The starting design is a 125-residue nanobody that sits against a largely helical surface of its target, the mRNA interferase HigB from Chitinophagaceae. Every structure and outcome here comes from computation, not from measurement.

Target sequence: MRVISRGPIVDFGTKHPPAVIPLNDWYNKILQATCSNFSELKEVYRTCDYIGDDRYVFNIGGNNYRLVAIIKFKNRCLYVRGVLTHTEYDAHNKNGTLITM

Starting nanobody: QVQLVESGGGSVQAGGSLRLSCAASGTVSRISLYGWFRQAPGKEREGVAALFVRSGSAYYADSVKGRFTVSLDNAKNTVYLQMNSLKPEDTALYYCAADELNPDGRLSFLEWAYWGQGTQVTVSA

In silico complex, binder last:
């Protein structure tokens, strides 16, 4: 799939050095992925979930980080919305703001 | 321009050790991050270790943590990967990579600016 808006990933890895390797591994897996739907995506990256409004979350580096993306499977495009610490993700989830990312 | 040349690959039995070297030349003062990657036949390339030049901090993939150590000799501009307690699943082509800060202070670590040609590591059962 094409990965669009890579800026949030680069910014997060710069500020959070332990995330560099797992973010790079996620990026390479997604680039090689030819998923047509969420079920096929879970086969490529098992620790992902649907959160509504075409938005998906990926666990990065075990449970340490979350990547939120919009995926348009028909276009084979993934739009990065942000990379969060576990704490930041929980705050968004508690406030119901994940879908506004 | 930066050139990276790996060496130190070879064949070893399980439980053995190898030390890989990555000699950097050219505009090496601009390098802010070194990385080691590996690719086994039929698998995707994966990150092994990362070393931040300024802080000296090192980070490892879970599969190698506690067994592999990355280090930098600034005088020689050479990055090392010490590989201990080697397993057959560590068999791969190992690549050195380097990245620099863009003018805006961001890394481009997803597309790493410089790559070596790789050195083969083979671990026999």
């Amino acid at each position: 799939m094409r990965v669009i808006s890579r800026g949030p990933i680069v910014d997060f890895g710069t500020k959070h050095p332990p995330a560099v390797i797992p973010l790079n591994d996620w990026y390479n897996k997604i680039l090689q992925a030819t998923c047509s739907n969420f079920s096929e995506l879970k086969e490529v990256y098992r620790t992902c979930d649907y959160i509504g409004d075409d938005r998906y979350v990926f666990n990065i580096g075990g449970n340490n980080y979350r990547l939120v993306a919009i995926i348009k499977f028909k276009n084979r495009c993934l739009y990065v919305r942000g990379v969060l610490t576990h704490t930041e993700y929980d705050a968004h989830n508690k406030n119901g703001t994940l879908i506004t990312m | 321009q930066v050139q990276l040349v790996e060496s130190g690959g070879g064949s070893v039995q399980a439980g053995g050790s190898l030390r890989l070297s990555c000699a950097a030349s050219g505009t090496v003062s601009r390098i802010s991050l070194y990385g080691w990657f590996r690719q086994a036949p039929g698998k995707e390339r994966e990150g092994v270790a990362a070393l931040f030049v300024r802080s000296g901090s090192a980070y490892y993939a879970d599969s190698v943590k506690g067994r592999f150590t990355v280090s930098l000799d600034n005088a020689k501009n050479t990055v090392y990967l010490q590989m201990n307690s080697l397993k057959p699943e560590d068999t791969a082509l190992y690549y050195c990579a380097a990245d620099e800060l863009n003018p805006d202070g961001r890394l481009s670590f997803l597309e790493w600016a410089y790559w070596g040609q790789g050195t083969q590591v083979t671990v026999s059962a």

Numbering runs sequentially along each chain, not by an antibody scheme. In the binder's CDR3 loop, Phe109 and Leu110 cover a mostly hydrophobic target patch that includes Ile9, Val10, Val20, Leu23 and Tyr27. Flanking them, binder Arg106 and Glu111 form salt bridges with target Asp11 and Arg6, respectively. CDR2 lays Ala50, Phe52 and Tyr59 across target Pro17, Pro18, Val20 and Ile21. The framework also takes part: Phe37 meets target Asn24, Glu44 rests against target Lys29 and Gln32, and the Gly47 backbone hydrogen-bonds to target Asp25.

Each mutant is made from the current lead and compared with it, beginning with this design.

Problem: Would you expect N102D with S108L to help this binder engage the target?

Solution: No, the pair is predicted to hinder engagement. Neither CDR3 position holds a lasting contact with the target, before or after. Binder Glu111 does lose its hydrogen bond to target Tyr27, so the changes may act indirectly through the shape of the loop.

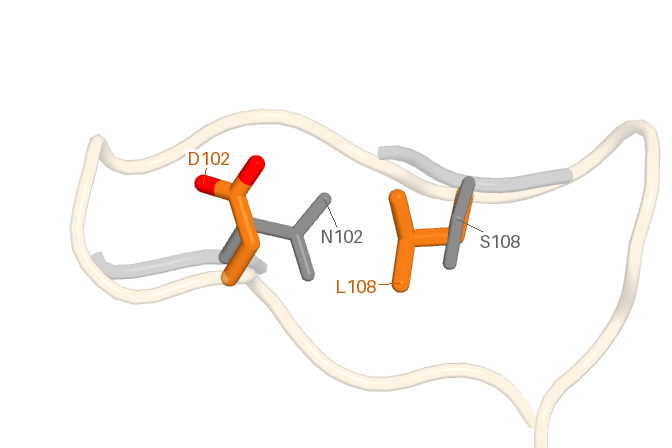
Close-up of N102D and S108L, with old side chains gray and new ones orange; target residues, blue when shown, are too distant to appear. Here and below, any dashes link polar atoms that lie close in one sampled model; a bond that most other predictions lack is treated as absent in the text.

Problem: Judge the mutant with F52L and R106Y: does binding to the target drop?

Solution: Yes, predicted binding drops sharply. In CDR2, the smaller Leu52 keeps target Pro17 but no longer reaches Val20. In CDR3, Tyr106 lies against target Asp11 and Thr14, replacing the salt bridge to Asp11 with a hydrogen bond. Binder Glu111 also loses its bond to target Tyr27. Giving up a charge pair is plausibly costly, but this mutant cannot separate the two changes.

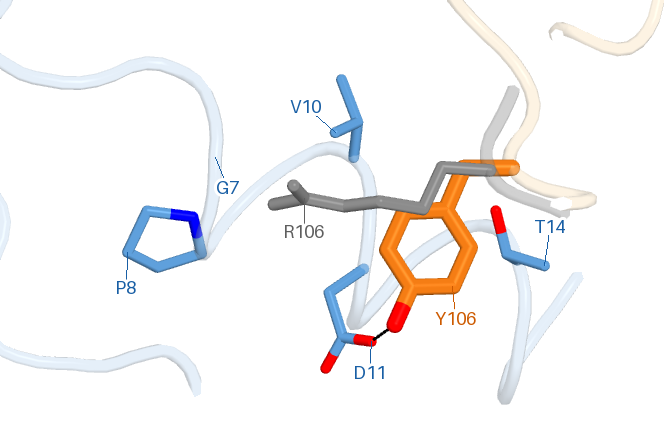
Close-up of R106Y near target Val10, Asp11 and Thr14.

Problem: Is F52E an upgrade over the current lead for binding?

Solution: No, it is modelled as a large downgrade. Binder Phe52 covers target Pro17 and Val20, whereas with glutamate the nanobody cannot be placed reliably. A likely reason is that these nonpolar side chains offer a carboxylate nothing in return for the water it must shed.

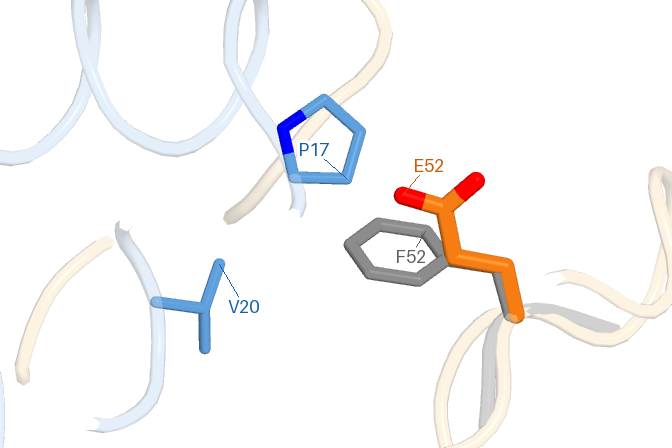
F52E, laid onto the earlier design's pose, beside target Pro17 and Val20.

Problem: Would you expect F109L with E111K to help engagement?

Solution: No, they are expected to hinder it severely. Binder Leu109 retains target Val10, Gly13 and Val20, but gives up Ile9, Leu23 and the backbone hydrogen bond to Asn24. Binder Lys111 keeps neither the salt bridge to target Arg6 nor the bond to Tyr27. Both the reduced hydrophobic coverage and the charge reversal near an arginine could contribute.

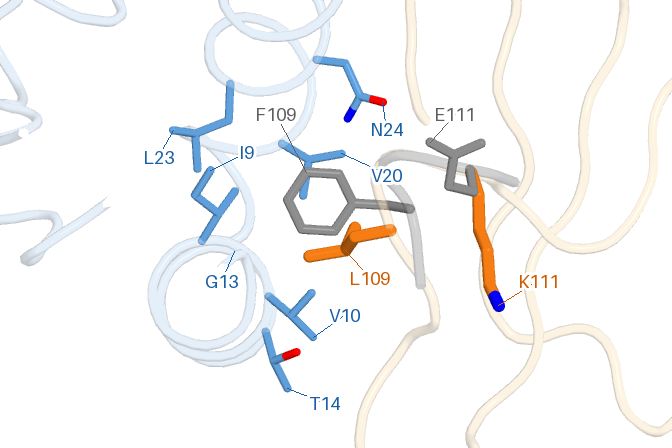
F109L and E111K, shown with target Ile9, Val10, Val20, Leu23 and Asn24.

Problem: Judge the R30S mutant: does binding drop?

Solution: No, computed binding holds steady. Neither arginine nor serine at this CDR1 position stays in touch with the target, which may be why removing the charge matters little. The change is not kept.

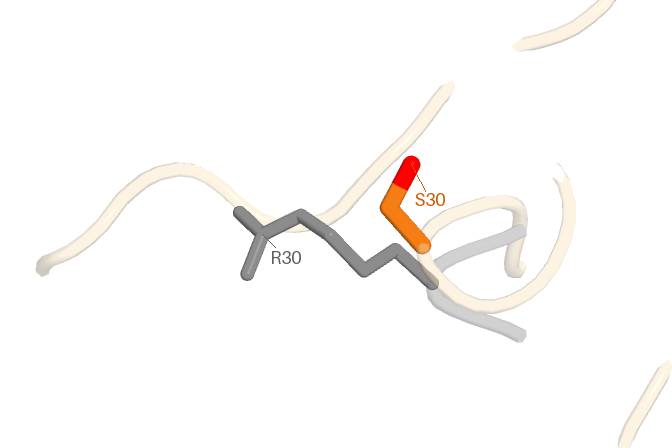
Close-up of R30S, with no target residue near enough to draw.

Problem: Is W112F an upgrade over the current lead?

Solution: Yes, it is a predicted upgrade. In CDR3, Trp112 only grazes target Val20 and Asn24, while Phe112 settles against Ile21 and Asn24. Binder Tyr59 shifts from target Pro17 to Ile21 and Pro22, and binder Arg106 gains contact with target Val10. The smaller aromatic ring seems to fit more closely against the helix. This mutant becomes the current lead.

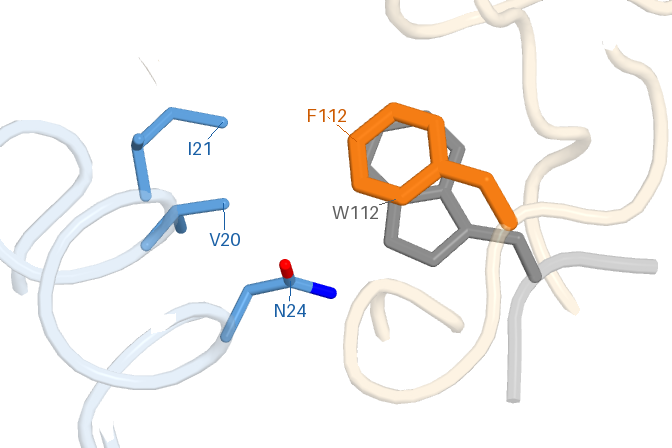
W112F beside target Val20, Ile21 and Asn24.

Problem: Would you expect S32A to help the binder engage?

Solution: No, modelled engagement seems unaffected. The change removes a hydroxyl from CDR1 at a position where neither residue has a stable target partner. The current lead keeps its serine.

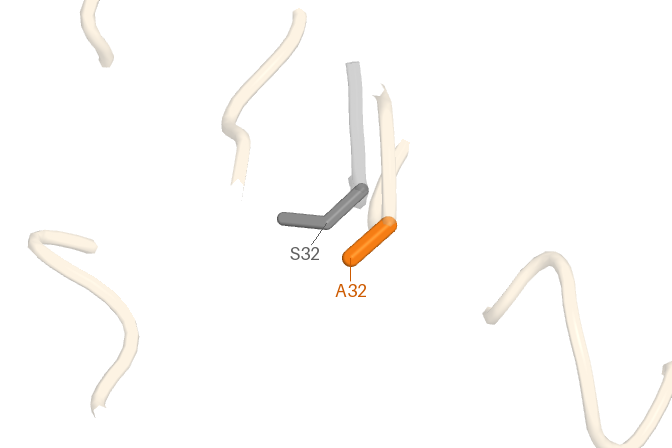
Close-up of S32A, with no target residue in drawing range.

Problem: Judge the F52V mutant: does binding to the target drop?

Solution: Yes, it is predicted to drop. Binder Val52 loses the contacts that phenylalanine makes with target Pro17 and Val20, and binder Tyr59 moves from target Ile21 and Pro22 back to Pro17. Valine is hydrophobic, but it appears too short to reach this patch.

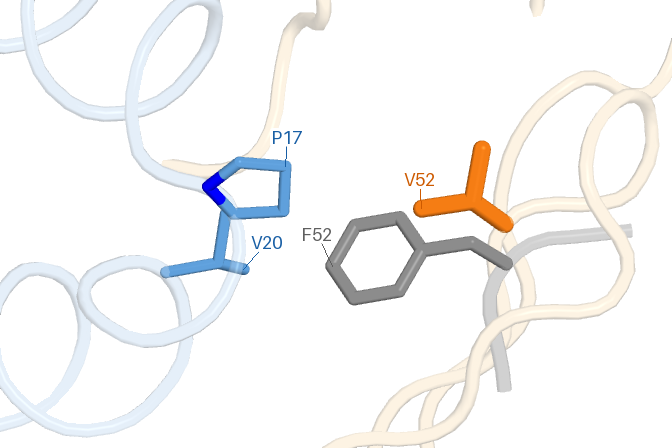
F52V beside target Pro17 and Val20.

Problem: Is L33T an upgrade for binding?

Solution: No, it is a steep predicted downgrade. Leu33 in CDR1 merely brushes target Val20, and threonine makes no persistent contact. Binder Tyr59 also lets go of target Ile21 and Pro22. These losses hardly explain so large an effect; perhaps leucine supports the neighbouring loops in a way that small, polar threonine cannot.

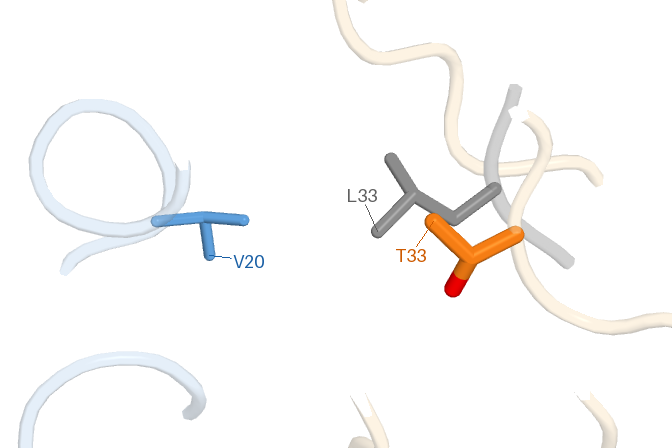
L33T beside target Val20.

Problem: Would you expect F52W with L110F to help engagement?

Solution: No, they are predicted to hinder it greatly. In the current lead, Phe52 covers target Pro17 and Val20, while Leu110 nestles among target Arg6, Ile9, Val10 and Tyr27 and makes a backbone hydrogen bond to Asn24. With both side chains enlarged, no trustworthy bound arrangement emerges. Crowding is possible, though this pair does not show where.

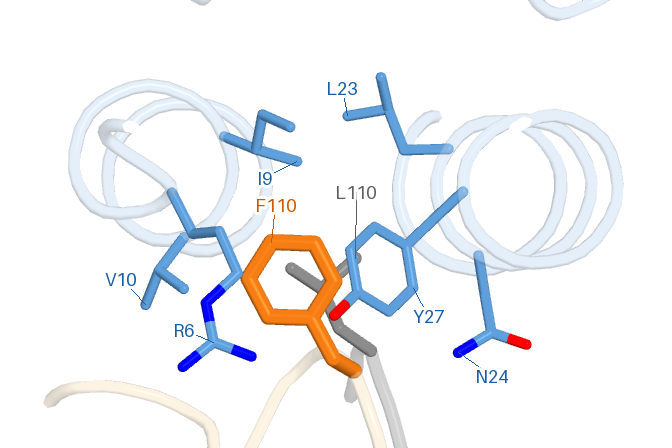
L110F with target Arg6, Ile9, Val10, Asn24 and Tyr27.

Problem: Judge the mutant with L107F and F112L: does binding drop?

Solution: Yes, computed binding drops. Binder Leu107 skims target Val10, Thr14 and Val20, and the bulkier phenylalanine skims only Val10 and Thr14. Binder Leu112 loses target Ile21 and scarcely reaches Asn24, although framework Phe37 picks up Ile21. Losing the well-seated ring at 112 may be the cost, but neither change is tested alone.

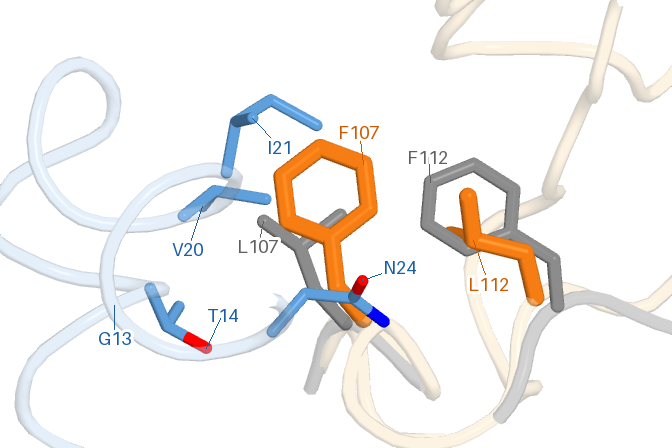
L107F and F112L with target Thr14, Val20, Ile21 and Asn24.

Problem: Is F52L with A58G an upgrade over the current lead?

Solution: Yes, it is modelled as an upgrade. Binder Leu52 holds target Pro17 and releases Val20, while position 58, also in CDR2, has no regular target contact as either residue. Binder Tyr59 trades target Ile21 and Pro22 for Pro17, and binder Glu44 leaves target Lys29.

These contacts do not explain the gain, though glycine might let the CDR2 backbone adjust. F52L fares badly alongside R106Y in the starting design, so its outcome evidently depends on context. Both changes join W112F in the current lead.

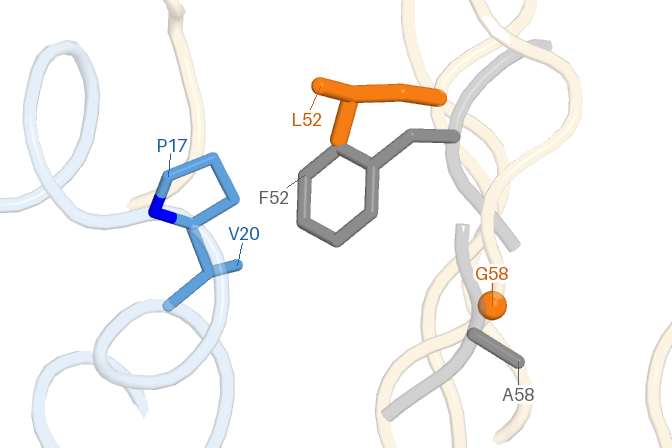
F52L and A58G with target Pro17 and Val20.

Problem: Would you expect L110F with E111M to help the binder engage?

Solution: No, predicted engagement is far poorer. Binder Phe110 still meets target Ile9, Val10 and Tyr27, but loses Arg6 and the backbone bond to Asn24. Uncharged Met111 only brushes target Arg6, without glutamate's salt bridge or its contacts with Tyr27. Binder Leu107 and Phe109 also lose their packing against target Thr14 and Val10, respectively, suggesting a wider disturbance of CDR3.

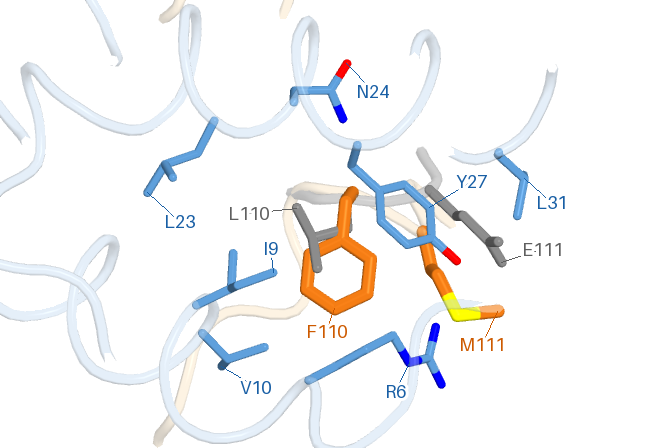
L110F and E111M with target Arg6, Ile9, Val10, Asn24 and Tyr27.

Problem: Judge L110F by itself: does binding drop?

Solution: Yes, modelled binding falls steeply. Binder Phe110 again loses target Arg6 and the backbone bond to Asn24. Packing is also lost between binder Leu107 and target Thr14, and between binder Glu111 and target Tyr27. The rigid ring probably fits this space poorly and displaces the loop. Since L110F does this much harm alone, its pairings say little about F52W or E111M.

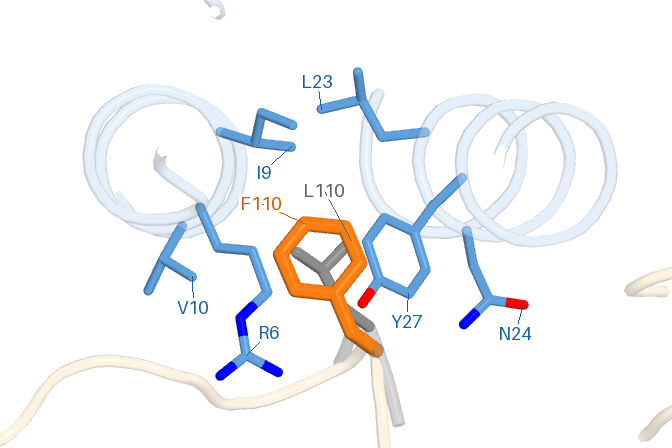
L110F among target Arg6, Ile9, Val10, Leu23, Asn24 and Tyr27.

Problem: Is R106Q with L110F an upgrade for binding?

Solution: No, it is computed to be a major downgrade. Binder Arg106 leans on target Val10 and forms a salt bridge with Asp11, which neutral glutamine cannot reproduce. The mutant's placement is too uncertain to read new contacts from, and replacing binder Leu110 could account for the outcome alone.

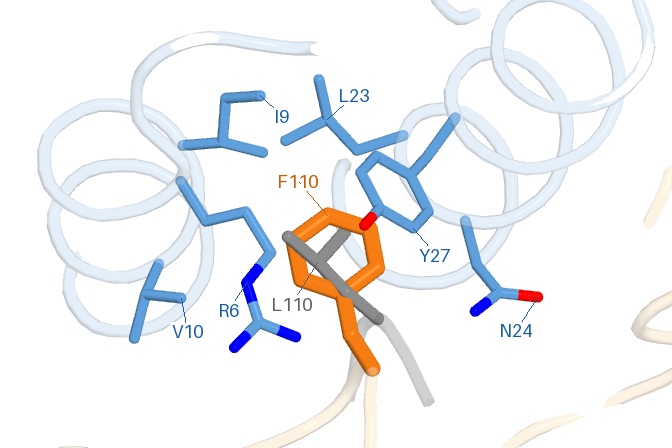
Close-up of L110F near target Arg6, Ile9, Asn24 and Tyr27.

Problem: Would you expect Y59M with L110V to help engagement?

Solution: No, the prediction is that they hinder it badly. Binder Met59 keeps target Pro17 but exchanges Pro18 for Val20. Binder Val110 preserves the backbone bond to target Asn24 and the contact with Tyr27, yet loses Arg6, Ile9 and Val10. Valine may underfill the site, although losing the tyrosine ring could also matter.

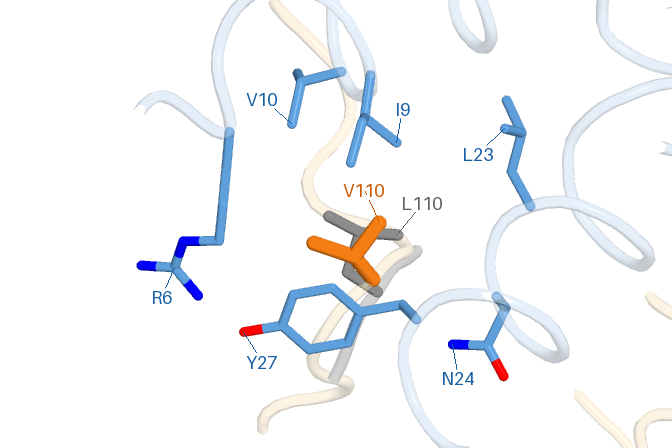
L110V with target Arg6, Ile9, Val10, Asn24 and Tyr27.

Problem: Judge the mutant with S32A and S55D: does binding to the target drop?

Solution: No, predicted binding climbs. Neither position 32 in CDR1 nor position 55 in CDR2 consistently touches the target before or after, so direct contacts offer no explanation. S32A alone makes little difference in an earlier lead, which points tentatively to S55D or to the combination. Both changes are kept.

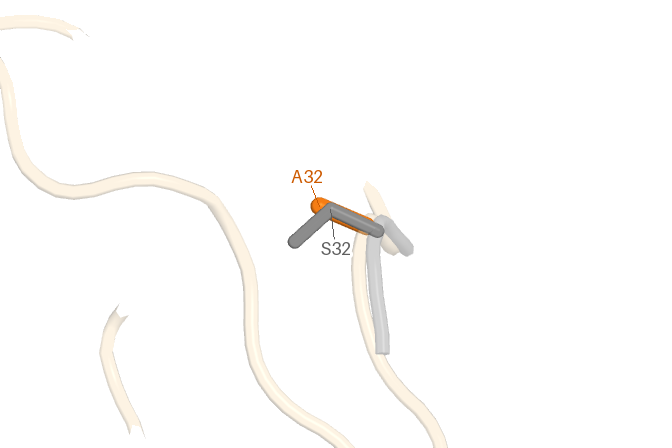
Close-up of S32A, with no target residue close enough to show.

The best design overall carries S32A, F52L, S55D, A58G and W112F. It is predicted to bind far better than the start, and its interface is modelled with confidence.

Final nanobody: QVQLVESGGGSVQAGGSLRLSCAASGTVSRIALYGWFRQAPGKEREGVAALLVRDGSGYYADSVKGRFTVSLDNAKNTVYLQMNSLKPEDTALYYCAADELNPDGRLSFLEFAYWGQGTQVTVSA

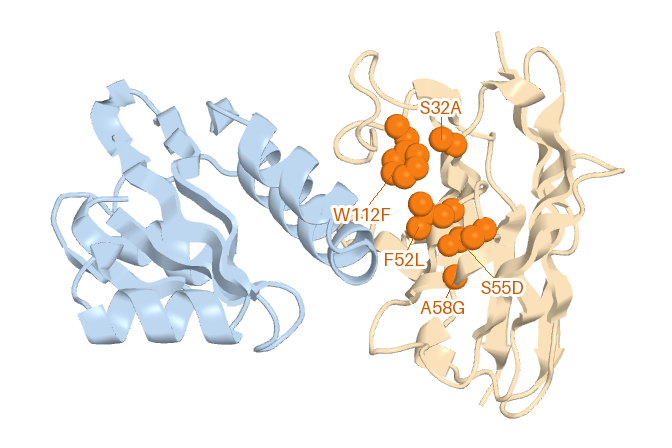
The whole final complex, with the target pale blue, the binder pale orange and the side chains that differ from the start as orange spheres.

Against this target, the predictions favor a CDR3 with a closely fitted hydrophobic centre and charged flanks. Binder Phe109 spreads across target Ile9, Val10, Gly13, Val20 and Leu23, binder Leu110 fits against target Arg6, Ile9 and Tyr27, and both make backbone hydrogen bonds to target Asn24. An acidic residue at binder position 111 suits target Arg6 and Tyr27. Binder Arg106 is retained too, although in the final model it hydrogen-bonds to the target's Gly7 backbone and lies along Val10, Asp11 and Thr14 instead of forming the salt bridge. Positions 106, 109 and 111 are changed only in paired mutants, so their individual importance is less certain.

Elsewhere on the binder, the predictions favor phenylalanine at 112, leucine at 33, and a hydrophobic side chain at 52 long enough to reach target Pro17, with Tyr59 retained over target Pro17 and Pro18. Gly58 is favored together with Leu52, and Asp55 together with Ala32. The predictions argue against phenylalanine at 110, glutamate or valine at 52, and threonine at 33, and more tentatively against shrinking 109 or 110 or giving up the charges that flank them.